# Reading the interface of a minibinder against an SCP domain protein

A surface made largely of polar loops poses a chemical problem. Its charged side chains and exposed backbone groups are already well served by water, so a binder must replace the hydrogen bonds it displaces while covering what nonpolar surface is available. That was the problem at this site on an SCP domain-containing protein from Asterozoa, approached with a helical minibinder of 69 residues.

Target sequence: MPEDSLIEEFKESCLDAHNRLRKDYGAPPLKWADDVATQASNWAQNLAEKGYKQHSENQLLGENIHITTLDEDISGEGLVDLWEKETEYYDFDNPRWQKGTERFTQMVWKSTTEIGIAKAKMLNAERYVVVINYRPPGNTNRPNDFKKNVLPKQ

Starting binder sequence: QEEDELEEIYRDPGFRFFIYDAEDKLDRLKEELLAAGISEKEAEKIVIKRFEKYMEEYAKKFREKKKQQ

In silico complex, binder last:
């Protein structure tokens, strides 16, 4: 029961932090979608049993995944802050896919409108896996997709 | 000309999933290196080199696929 309360707090913190970040980068807020969250939960439980990070093959959703380290349990806001640091590697004057930036670019992807967040305890470790799914998916490669969807900080 | 090819590679519909797969493999490699006592700095160098190899392999497959079309 306490774990369920903490997981809900994580989801709320993570959603709120996404939307604060999106405001900073000129994107409309995300809305929670229950079916997107169910997909994230199903995948998070799959990964909790596997014990390692693996992206789903769901082509209809964007996806960010994080596994906590031993002795560290990150808050939802903390995870968003961690991934925002990828801006260090993103050249906004040359918008395109850039190595090490895809978690950040998905979080702020302007045309993404829906989000679902799941956090599950790994069965074989004192770790948690976080799966976040996004709809429509970001990080797409149509001409000017990055320019249109990943804006500089406002 | 190389910049044009890179843009075509990045626009390949499979590129996003190639990146997902590469990231998953590289994260696992880094975890293994750190567990084996390799420093963070050295593990990162190994990971960068491995990514470059994955990218070269993807580019070769992309060029072969284009020749068949």
């Amino acid at each position: 029961m306490p774990e369920d309360s903490l997981i809900e707090e994580f989801k709320e913190s993570c959603l709120d932090a996404h939307n604060r970040l999106r405001k900073d980068y000129g994107a409309p807020p995300l809305k929670w979608a229950d079916d997107v969250a169910t997909q994230a939960s199903n995948w998070a439980q799959n990964l909790a049993e596997k014990g390692y990070k693996q992206h789903s093959e769901n082509q209809l959703l964007g996806e960010n995944i994080h596994i906590t380290t031993l002795d560290e349990d990150i808050s939802g806001e903390g995870l968003v802050d961690l991934w925002e640091k990828e801006t260090e590697y993103y050249d906004f004057d040359n918008p395109r896919w850039q190595k090490g930036t895809e978690r950040f670019t998905q979080m702020v992807w302007k045309s993404t409108t829906e989000i679902g967040i799941a956090k599950a305890k790994m069965l074989n470790a004192e770790r948690y896996v976080v799966v976040i799914n996004y709809r429509p998916p970001g990080n797409t490669n149509r001409p000017n997709d990055f320019k249109k969807n990943v804006l500089p900080k406002q | 000309q190389e910049e044009d090819e890179l843009e075509e590679i990045y626009r390949d519909p499979g590129f996003r999933f190639f990146i997902y797969d590469a990231e998953d493999k590289l994260d696992r490699l880094k975890e293994e290196l750190l567990a084996a006592g390799i420093s963070e700095k050295e593990a990162e160098k190994i990971v960068i080199k491995r990514f470059e190899k994955y990218m070269e392999e993807y580019a070769k497959k992309f060029r072969e696929k284009k020749k068949q079309q």

All structures and outcomes here came from a prediction model, not from measurement, and real binding may differ. Each step made replacements in the template, the best binder so far, and compared the variant with it.

## Step 1

Asp24 to Asn and Glu31 to Gln greatly impaired predicted binding. In the binder's second helix, Asp24 had formed a salt bridge with target Lys53 and a hydrogen bond to the backbone of target His55, while Glu31 paired with target Arg127. Amides keep roughly the shape of these acids without their charge, which may explain the loss. The model could not place the variant reliably, and the template stayed.

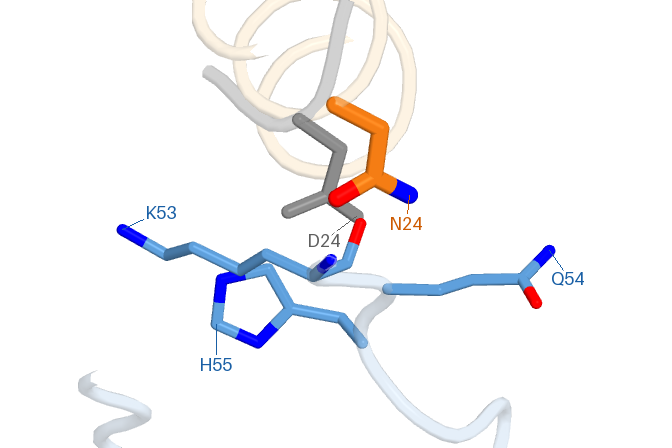
Asp24 to Asn near target Lys53, Gln54 and His55, with the old side chain gray, the new one orange and target residues blue, as in all close-ups. Here and below, any dashes link polar atoms that lie close in one sampled model; some don't hold up in repeat predictions, and the text doesn't count them.

## Step 2

With Phe15 to Gln and Asp27 to Tyr, predicted recognition of the target was poorer. Both sat in the second helix, Phe15 against target Trp97 and Asp27 in a salt bridge with target Lys53. Giving up an aromatic contact or a charge pair could each be costly, but the variant's placement was too uncertain to tell. It was dropped.

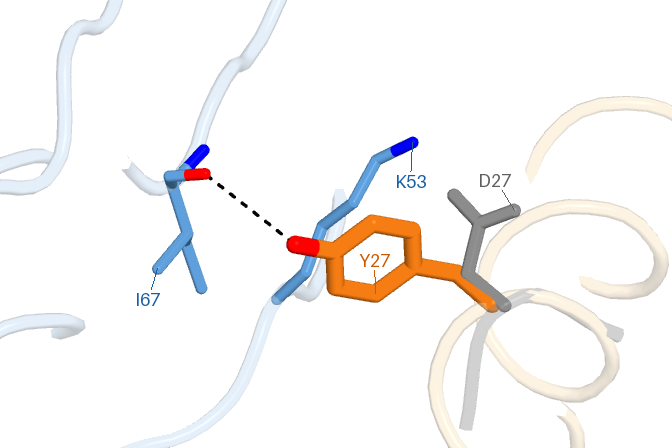
Asp27 to Tyr, with target Lys53 and Ile67.

## Step 3

Phe15 to Tyr with Glu31 to Trp was predicted to reduce affinity sharply. Tyrosine added only a hydroxyl to the ring beside target Trp97, whereas tryptophan put a bulky, neutral group where an acid had met target Arg127. No dependable complex emerged to show which mattered, and neither was kept.

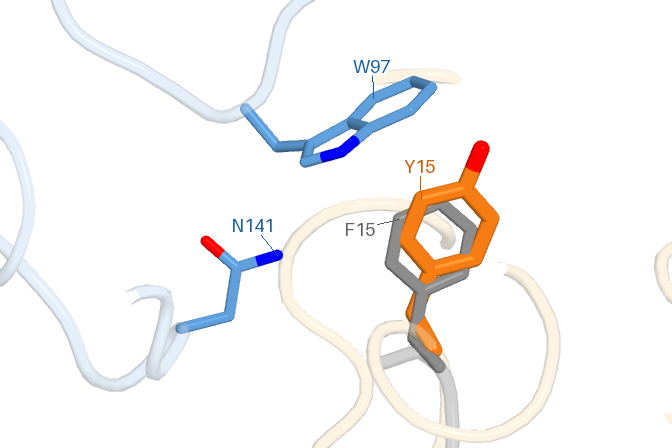
Phe15 to Tyr, with target Trp97 and Asn141.

## Step 4

Against the template, Arg11 to Lys with Phe15 to Asn likely lost on binding by a wide margin. Arg11, in the first helix, had rested on target Pro143. Lysine preserved its charge but not its flat guanidinium group, and asparagine offered target Trp97 little nonpolar surface. Without a trustworthy placement these remained possible explanations only, and the template stood.

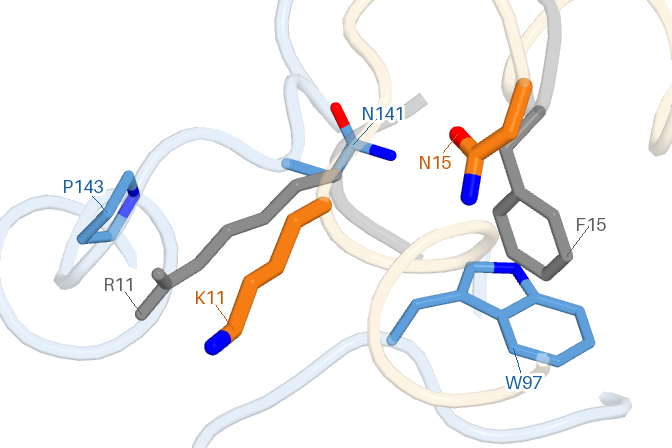
Arg11 to Lys and Phe15 to Asn, with target Trp97, Asn141 and Pro143.

## Step 5

When Tyr10 to Trp and Phe15 to Leu were made, predicted binding went down. Tyr10, in the first helix, had lain against target Arg96 and Trp97, its backbone hydrogen-bonded to target Asn141. Both replacements were hydrophobic, suggesting that shape also mattered around Trp97, although the new contacts could not be established. The pair was discarded.

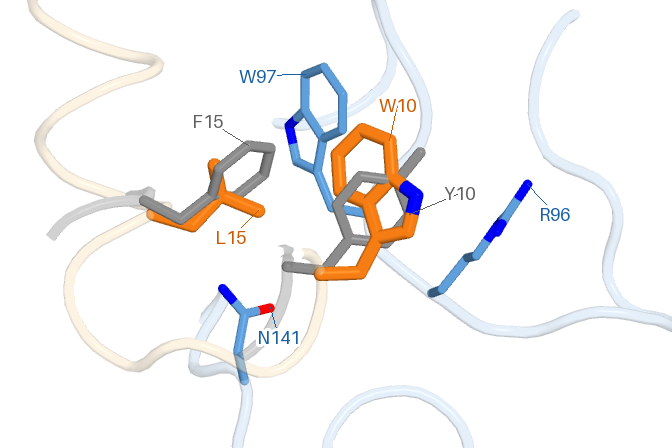
Tyr10 to Trp and Phe15 to Leu, with target Arg96, Trp97 and Asn141.

## Step 6

Binding-wise, the Glu31 to Asp and Phe51 to Leu variant was predicted to be impaired. Aspartate had less reach toward target Arg127, and leucine lacked the ring with which Phe51, in the third helix, had covered target Trp97 and Lys99. Either shortfall might have contributed, but the variant's position on the target was unresolved. The template was unchanged.

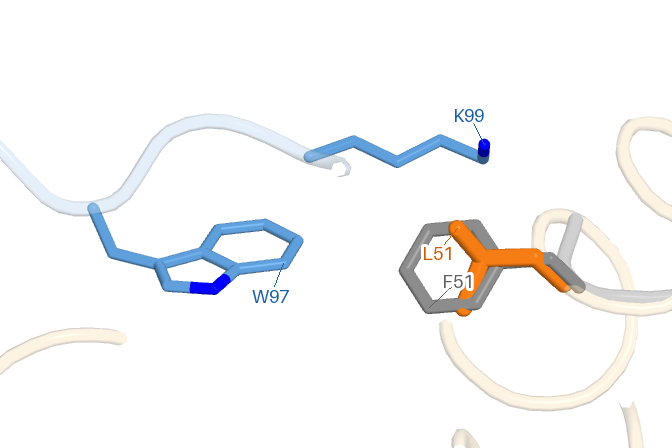
Phe51 to Leu, with target Trp97 and Lys99.

## Step 7

In the Phe17 to Met variant, predicted recognition was better. From the second helix, phenylalanine had contacted target Gln59, and methionine reached target Glu57 as well. A flexible chain may have followed this polar loop more easily than a rigid ring. As a lone replacement, Met17 could be credited with the gain, and it entered the template.

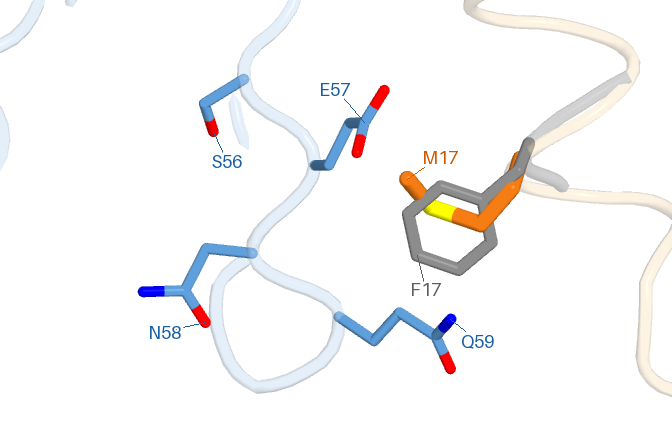
Phe17 to Met, with target Ser56, Glu57, Asn58 and Gln59.

## Step 8

Glu7 to Asp with Arg16 to Glu was a strongly affinity-reducing change in the model. In the first helix, Asp7 retained the salt bridge to target Arg96. In the second, Arg16 had hydrogen-bonded to the backbone of target Gln59 and Leu61 and leaned on Asn139, but Glu16 only grazed target Gly138, Asn139 and Thr140. Binder Tyr20 also lost its bond to the backbone of target Glu63. A carboxylate cannot donate hydrogen bonds to carbonyls, making Glu16 the likelier cause. Neither replacement was kept.

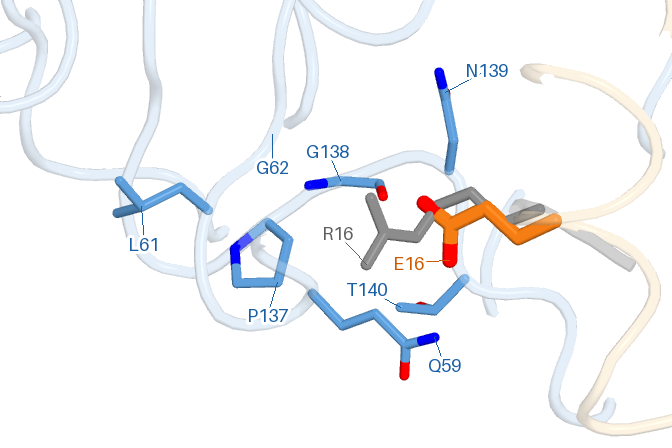
Arg16 to Glu, with target Gln59, Leu61 and the stretch from Pro137 to Thr140.

## Step 9

Tyr20 to His with Arg28 to Asp likely lost heavily on binding against the template. Along the second helix, Tyr20 had touched target His55 and bonded to the backbone of Glu63, while Arg28 touched target Tyr52 and bonded to the backbone of Lys53. The shorter replacements may have been unable to maintain those bonds, but no reliable arrangement was found. The template stayed.

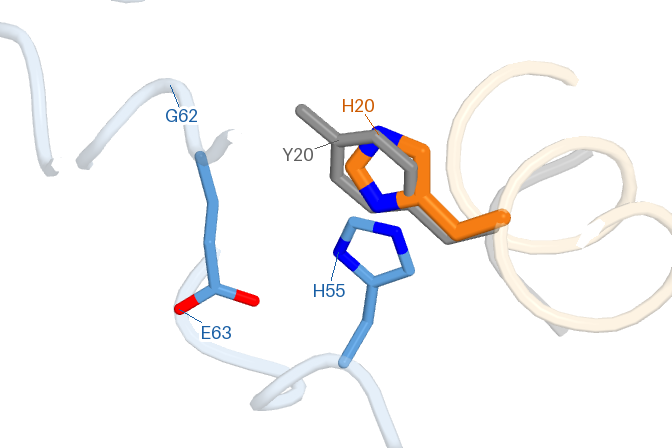
Tyr20 to His, with target His55, Gly62 and Glu63.

## Step 10

With Tyr10 to Ile and Tyr20 to Arg, predicted binding went up. Ile10 preserved the tyrosine's contacts. Arg20 stayed against target His55 and traded the backbone bond to target Glu63 for a salt bridge with that residue, adding hydrogen bonds to the backbone of target Ser56, Asn58 and Leu61. Binder Ile19 regained contact with target Glu102, while Arg16 lost its bond to Leu61.

A long cation with several hydrogen-bond donors suits a loop of carbonyls beside an acid. Arg20 was therefore the more plausible source of the gain, though it was not tested alone. Both replacements were carried forward.

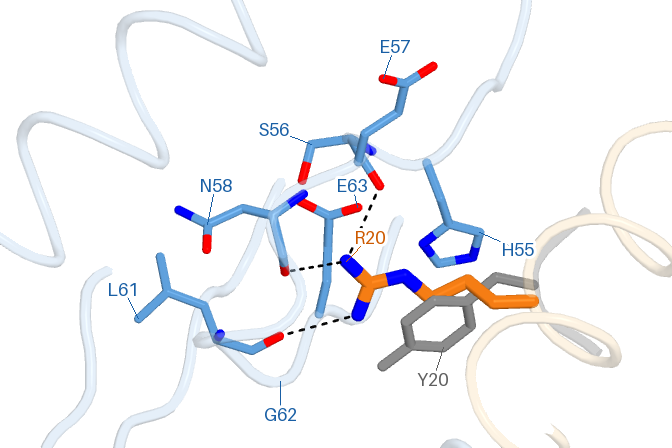
Tyr20 to Arg, with target His55, Ser56, Asn58, Leu61 and Glu63.

## Step 11

The Glu7 to Asp and Asp24 to Thr variant was severely impaired in predicted binding. Asp7 again paired with target Arg96. Thr24 kept contact with target Gln54 and the bond to the His55 backbone but no longer nestled against His55, which gained a hydrogen bond from binder Glu23. These modest shifts did not explain so large a loss. Removing a negative charge near target Lys53 may have mattered, but Asp7 had now appeared in two large losses and could not be cleared. Both were dropped.

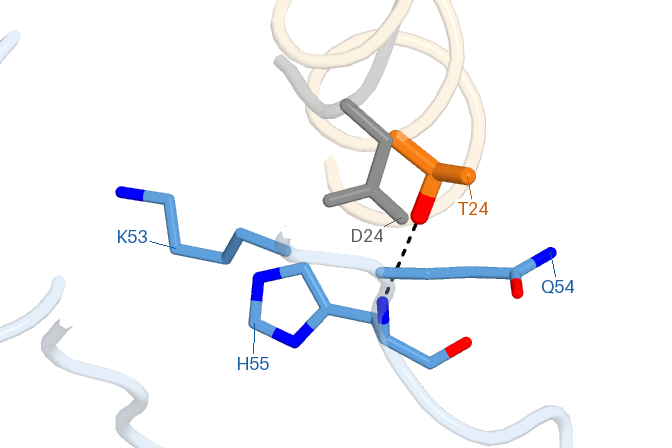
Asp24 to Thr, with target Lys53, Gln54 and His55.

## Step 12

With Arg11 to His and Glu23 to Asp, predicted recognition was better. In this template Arg11 merely brushed target Asn141, whereas the histidine ring settled on target Pro143. Asp23, in the second helix, remained near the like charge of target Glu102 and lost the salt bridge to target Arg103. Binder Arg20 gained a further hydrogen bond to target Ser56. The new contacts may have outweighed the lost charge pair, and both replacements joined the template.

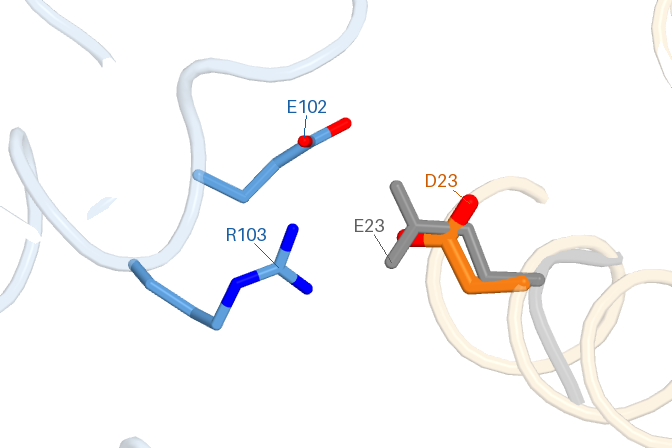
Glu23 to Asp, with target Glu102 and Arg103.

## Step 13

Asp24 to Phe with Asp27 to Glu was predicted to reduce affinity greatly. Glu27 maintained the salt bridge to target Lys53. Phe24 lay against target Lys53 and Gln54 but lost the aspartate's salt bridge and its bond to the His55 backbone. Farther away, binder Arg16 let go of target Gln59 and Asn139, and Ile19 of target Glu102. A bulky ring in this polar spot may have displaced the helix. The pair was not kept.

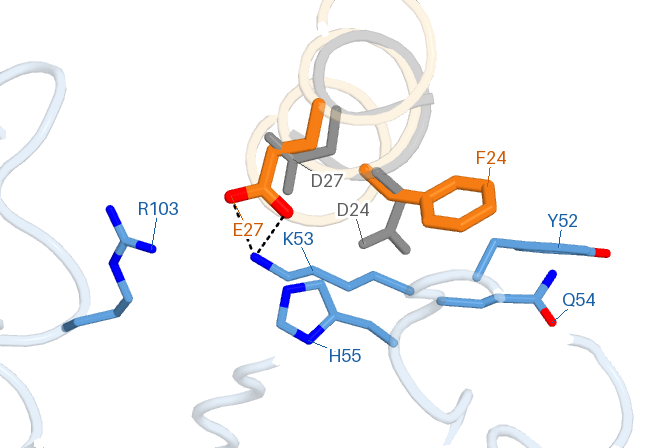
Asp24 to Phe and Asp27 to Glu, with target Tyr52, Lys53, Gln54, His55 and Arg103.

## Step 14

Against the template, Phe15 to His with Arg20 to His likely lost a great deal of binding. His15 stayed on target Trp97 and added a hydrogen bond to target Asn141, but binder Phe51 slipped off Trp97. His20 kept only the contact with target His55, giving up the loop hydrogen bonds and the Glu63 salt bridge. Short and mostly neutral, histidine was probably a poor substitute for arginine here. The template stood.

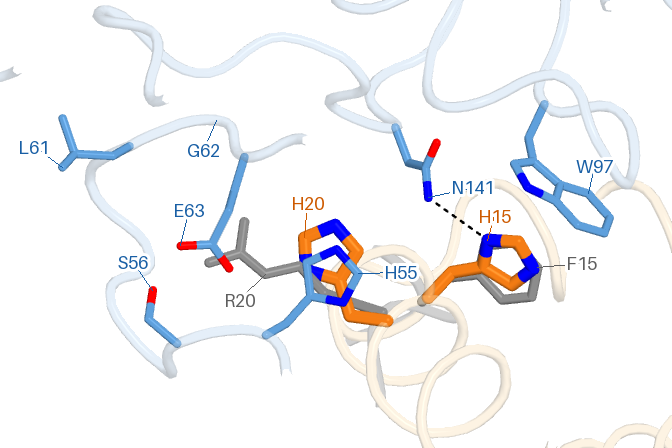
Phe15 to His and Arg20 to His, with target His55, Ser56, Leu61, Glu63, Trp97 and Asn141.

## Step 15

When Met17 to Gln was made, predicted binding stayed about the same. Glutamine hydrogen-bonded to target Gln59, where methionine had simply rested. Binder Arg16 moved from target Gln59 to the backbone of Gly138 and Asn139, and Arg20 lost its bond to the backbone of target Ser56. Gains and losses apparently balanced, suggesting that flexibility mattered more than polarity at position 17. Methionine was retained.

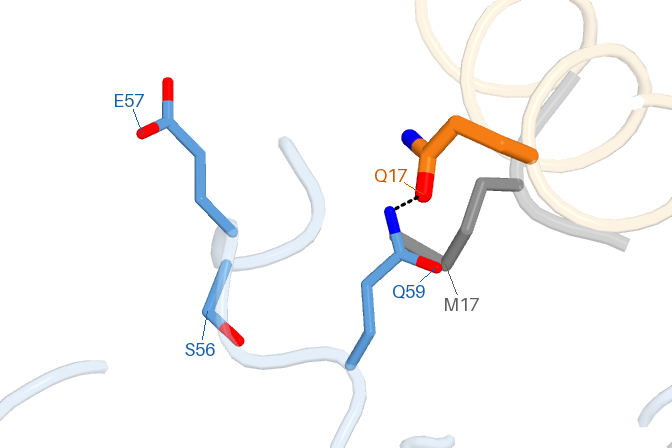
Met17 to Gln, with target Ser56, Glu57 and Gln59.

## Step 16

Binding-wise, the Ile19 to Lys and Glu31 to Lys variant was predicted to be badly impaired. Ile19, in the second helix, had touched target Trp97 and Glu102. Lys19 stayed by Trp97 and formed a salt bridge with Glu102, but binder Ile10 left target Arg96 and Trp97, and Arg20 lost its Ser56 backbone bond. The new charge may have disturbed the nonpolar cluster. Position 31 made no lasting contact before or after, although a charge reversal can act at a distance. Neither replacement was kept.

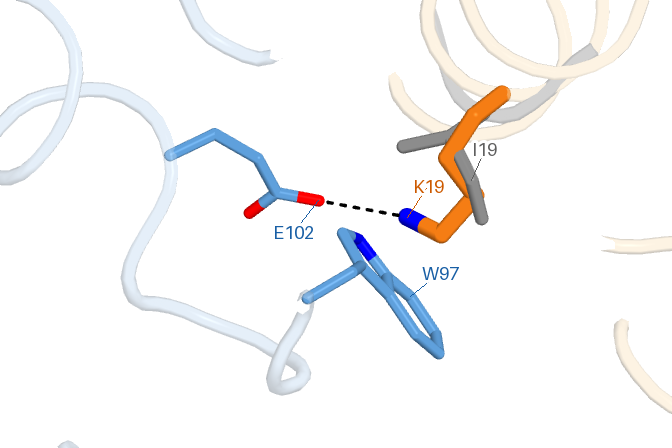
Ile19 to Lys, with target Trp97 and Glu102.

## Step 17

In the Arg28 to Asn and Ile48 to Asp variant, predicted recognition was better. Asn28 exchanged the arginine's contact with target Tyr52 for a hydrogen bond to the backbone of target Lys53. In the third helix, Ile48 had made no lasting contact, but Asp48 paired with target Lys99. Binder Glu31 recovered its salt bridge to target Arg127, Asp24 traded its Lys53 salt bridge for simple contact, and Arg20 lay less closely against target Glu63. Both replacements made the binder more negative near basic target residues, so either could have helped. Both were carried forward.

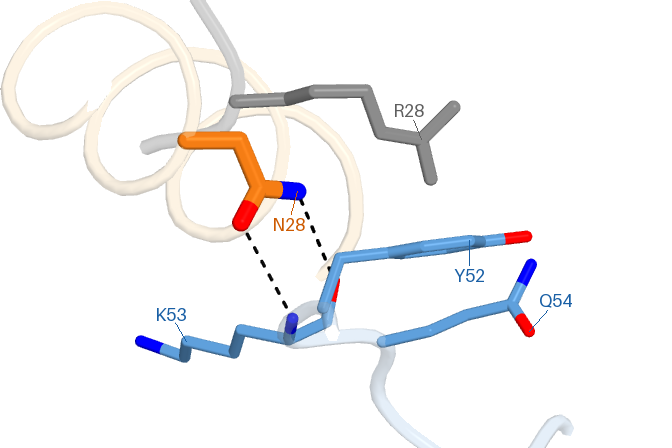
Arg28 to Asn, with target Tyr52, Lys53 and Gln54.

## Step 18

Leu6 to Phe was predicted to be roughly affinity-neutral. From the first helix, leucine had only skimmed target Arg96, while phenylalanine lay against both Arg96 and Trp97. The added contact brought no clear benefit, perhaps because other binder residues already covered this patch. Leucine stayed.

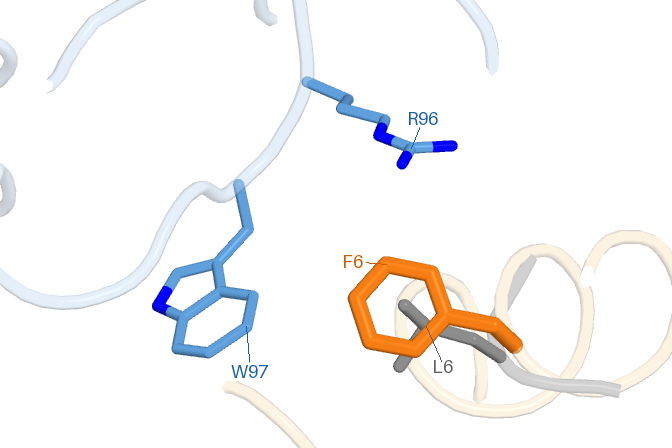
Leu6 to Phe, with target Arg96 and Trp97.

## What this target wants from a binder

The best design was the template from step 17, carrying Ile10, His11, Met17, Arg20, Asp23, Asn28 and Asp48. Its predicted binding was far better than that of the starting binder, and its interface was modelled with confidence.

Final binder sequence: QEEDELEEIIHDPGFRMFIRDADDKLDNLKEELLAAGISEKEAEKIVDKRFEKYMEEYAKKFREKKKQQ

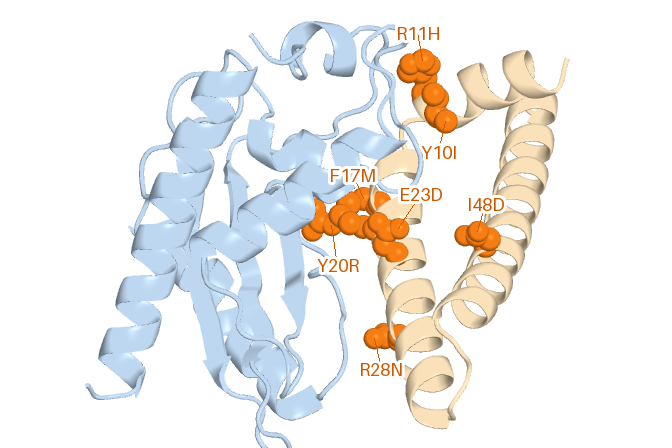
The whole final complex, with the target pale blue, the binder pale orange and side chains that differ from the start as orange spheres.

The predictions favored a nonpolar cluster around target Trp97, built from binder Ile10, Phe15, Ile19 and Phe51, with His11 nearby against target Arg142 and Pro143. They also favored long hydrogen-bond donors facing the loop backbone: binder Arg16 toward target Gln59, Leu61 and Gly138, and Arg20 toward target Ser56, Asn58 and Leu61, with a salt bridge to Glu63. At position 17, a flexible methionine or glutamine served about equally well.

Around these, the preferred design set acids opposite the target's bases. Binder Glu3 and Glu7 met Arg96, Asp27 met Lys53, Glu31 met Arg127, Asp48 met Lys99, and Asp23 paired with Arg103 in the final model. The small polar side chains of binder Asp24 and Asn28 bonded to the backbone of target His55 and Lys53, respectively.

The predictions disfavored variants that replaced Phe15 or Asp24, shortened Glu7, or put an acid at 16, histidine at 20 or lysine at 19. Each of those changes came with a second replacement, so they are cautions rather than isolated effects. A new contact alone was no assurance of better predicted binding, particularly when established contacts were lost elsewhere.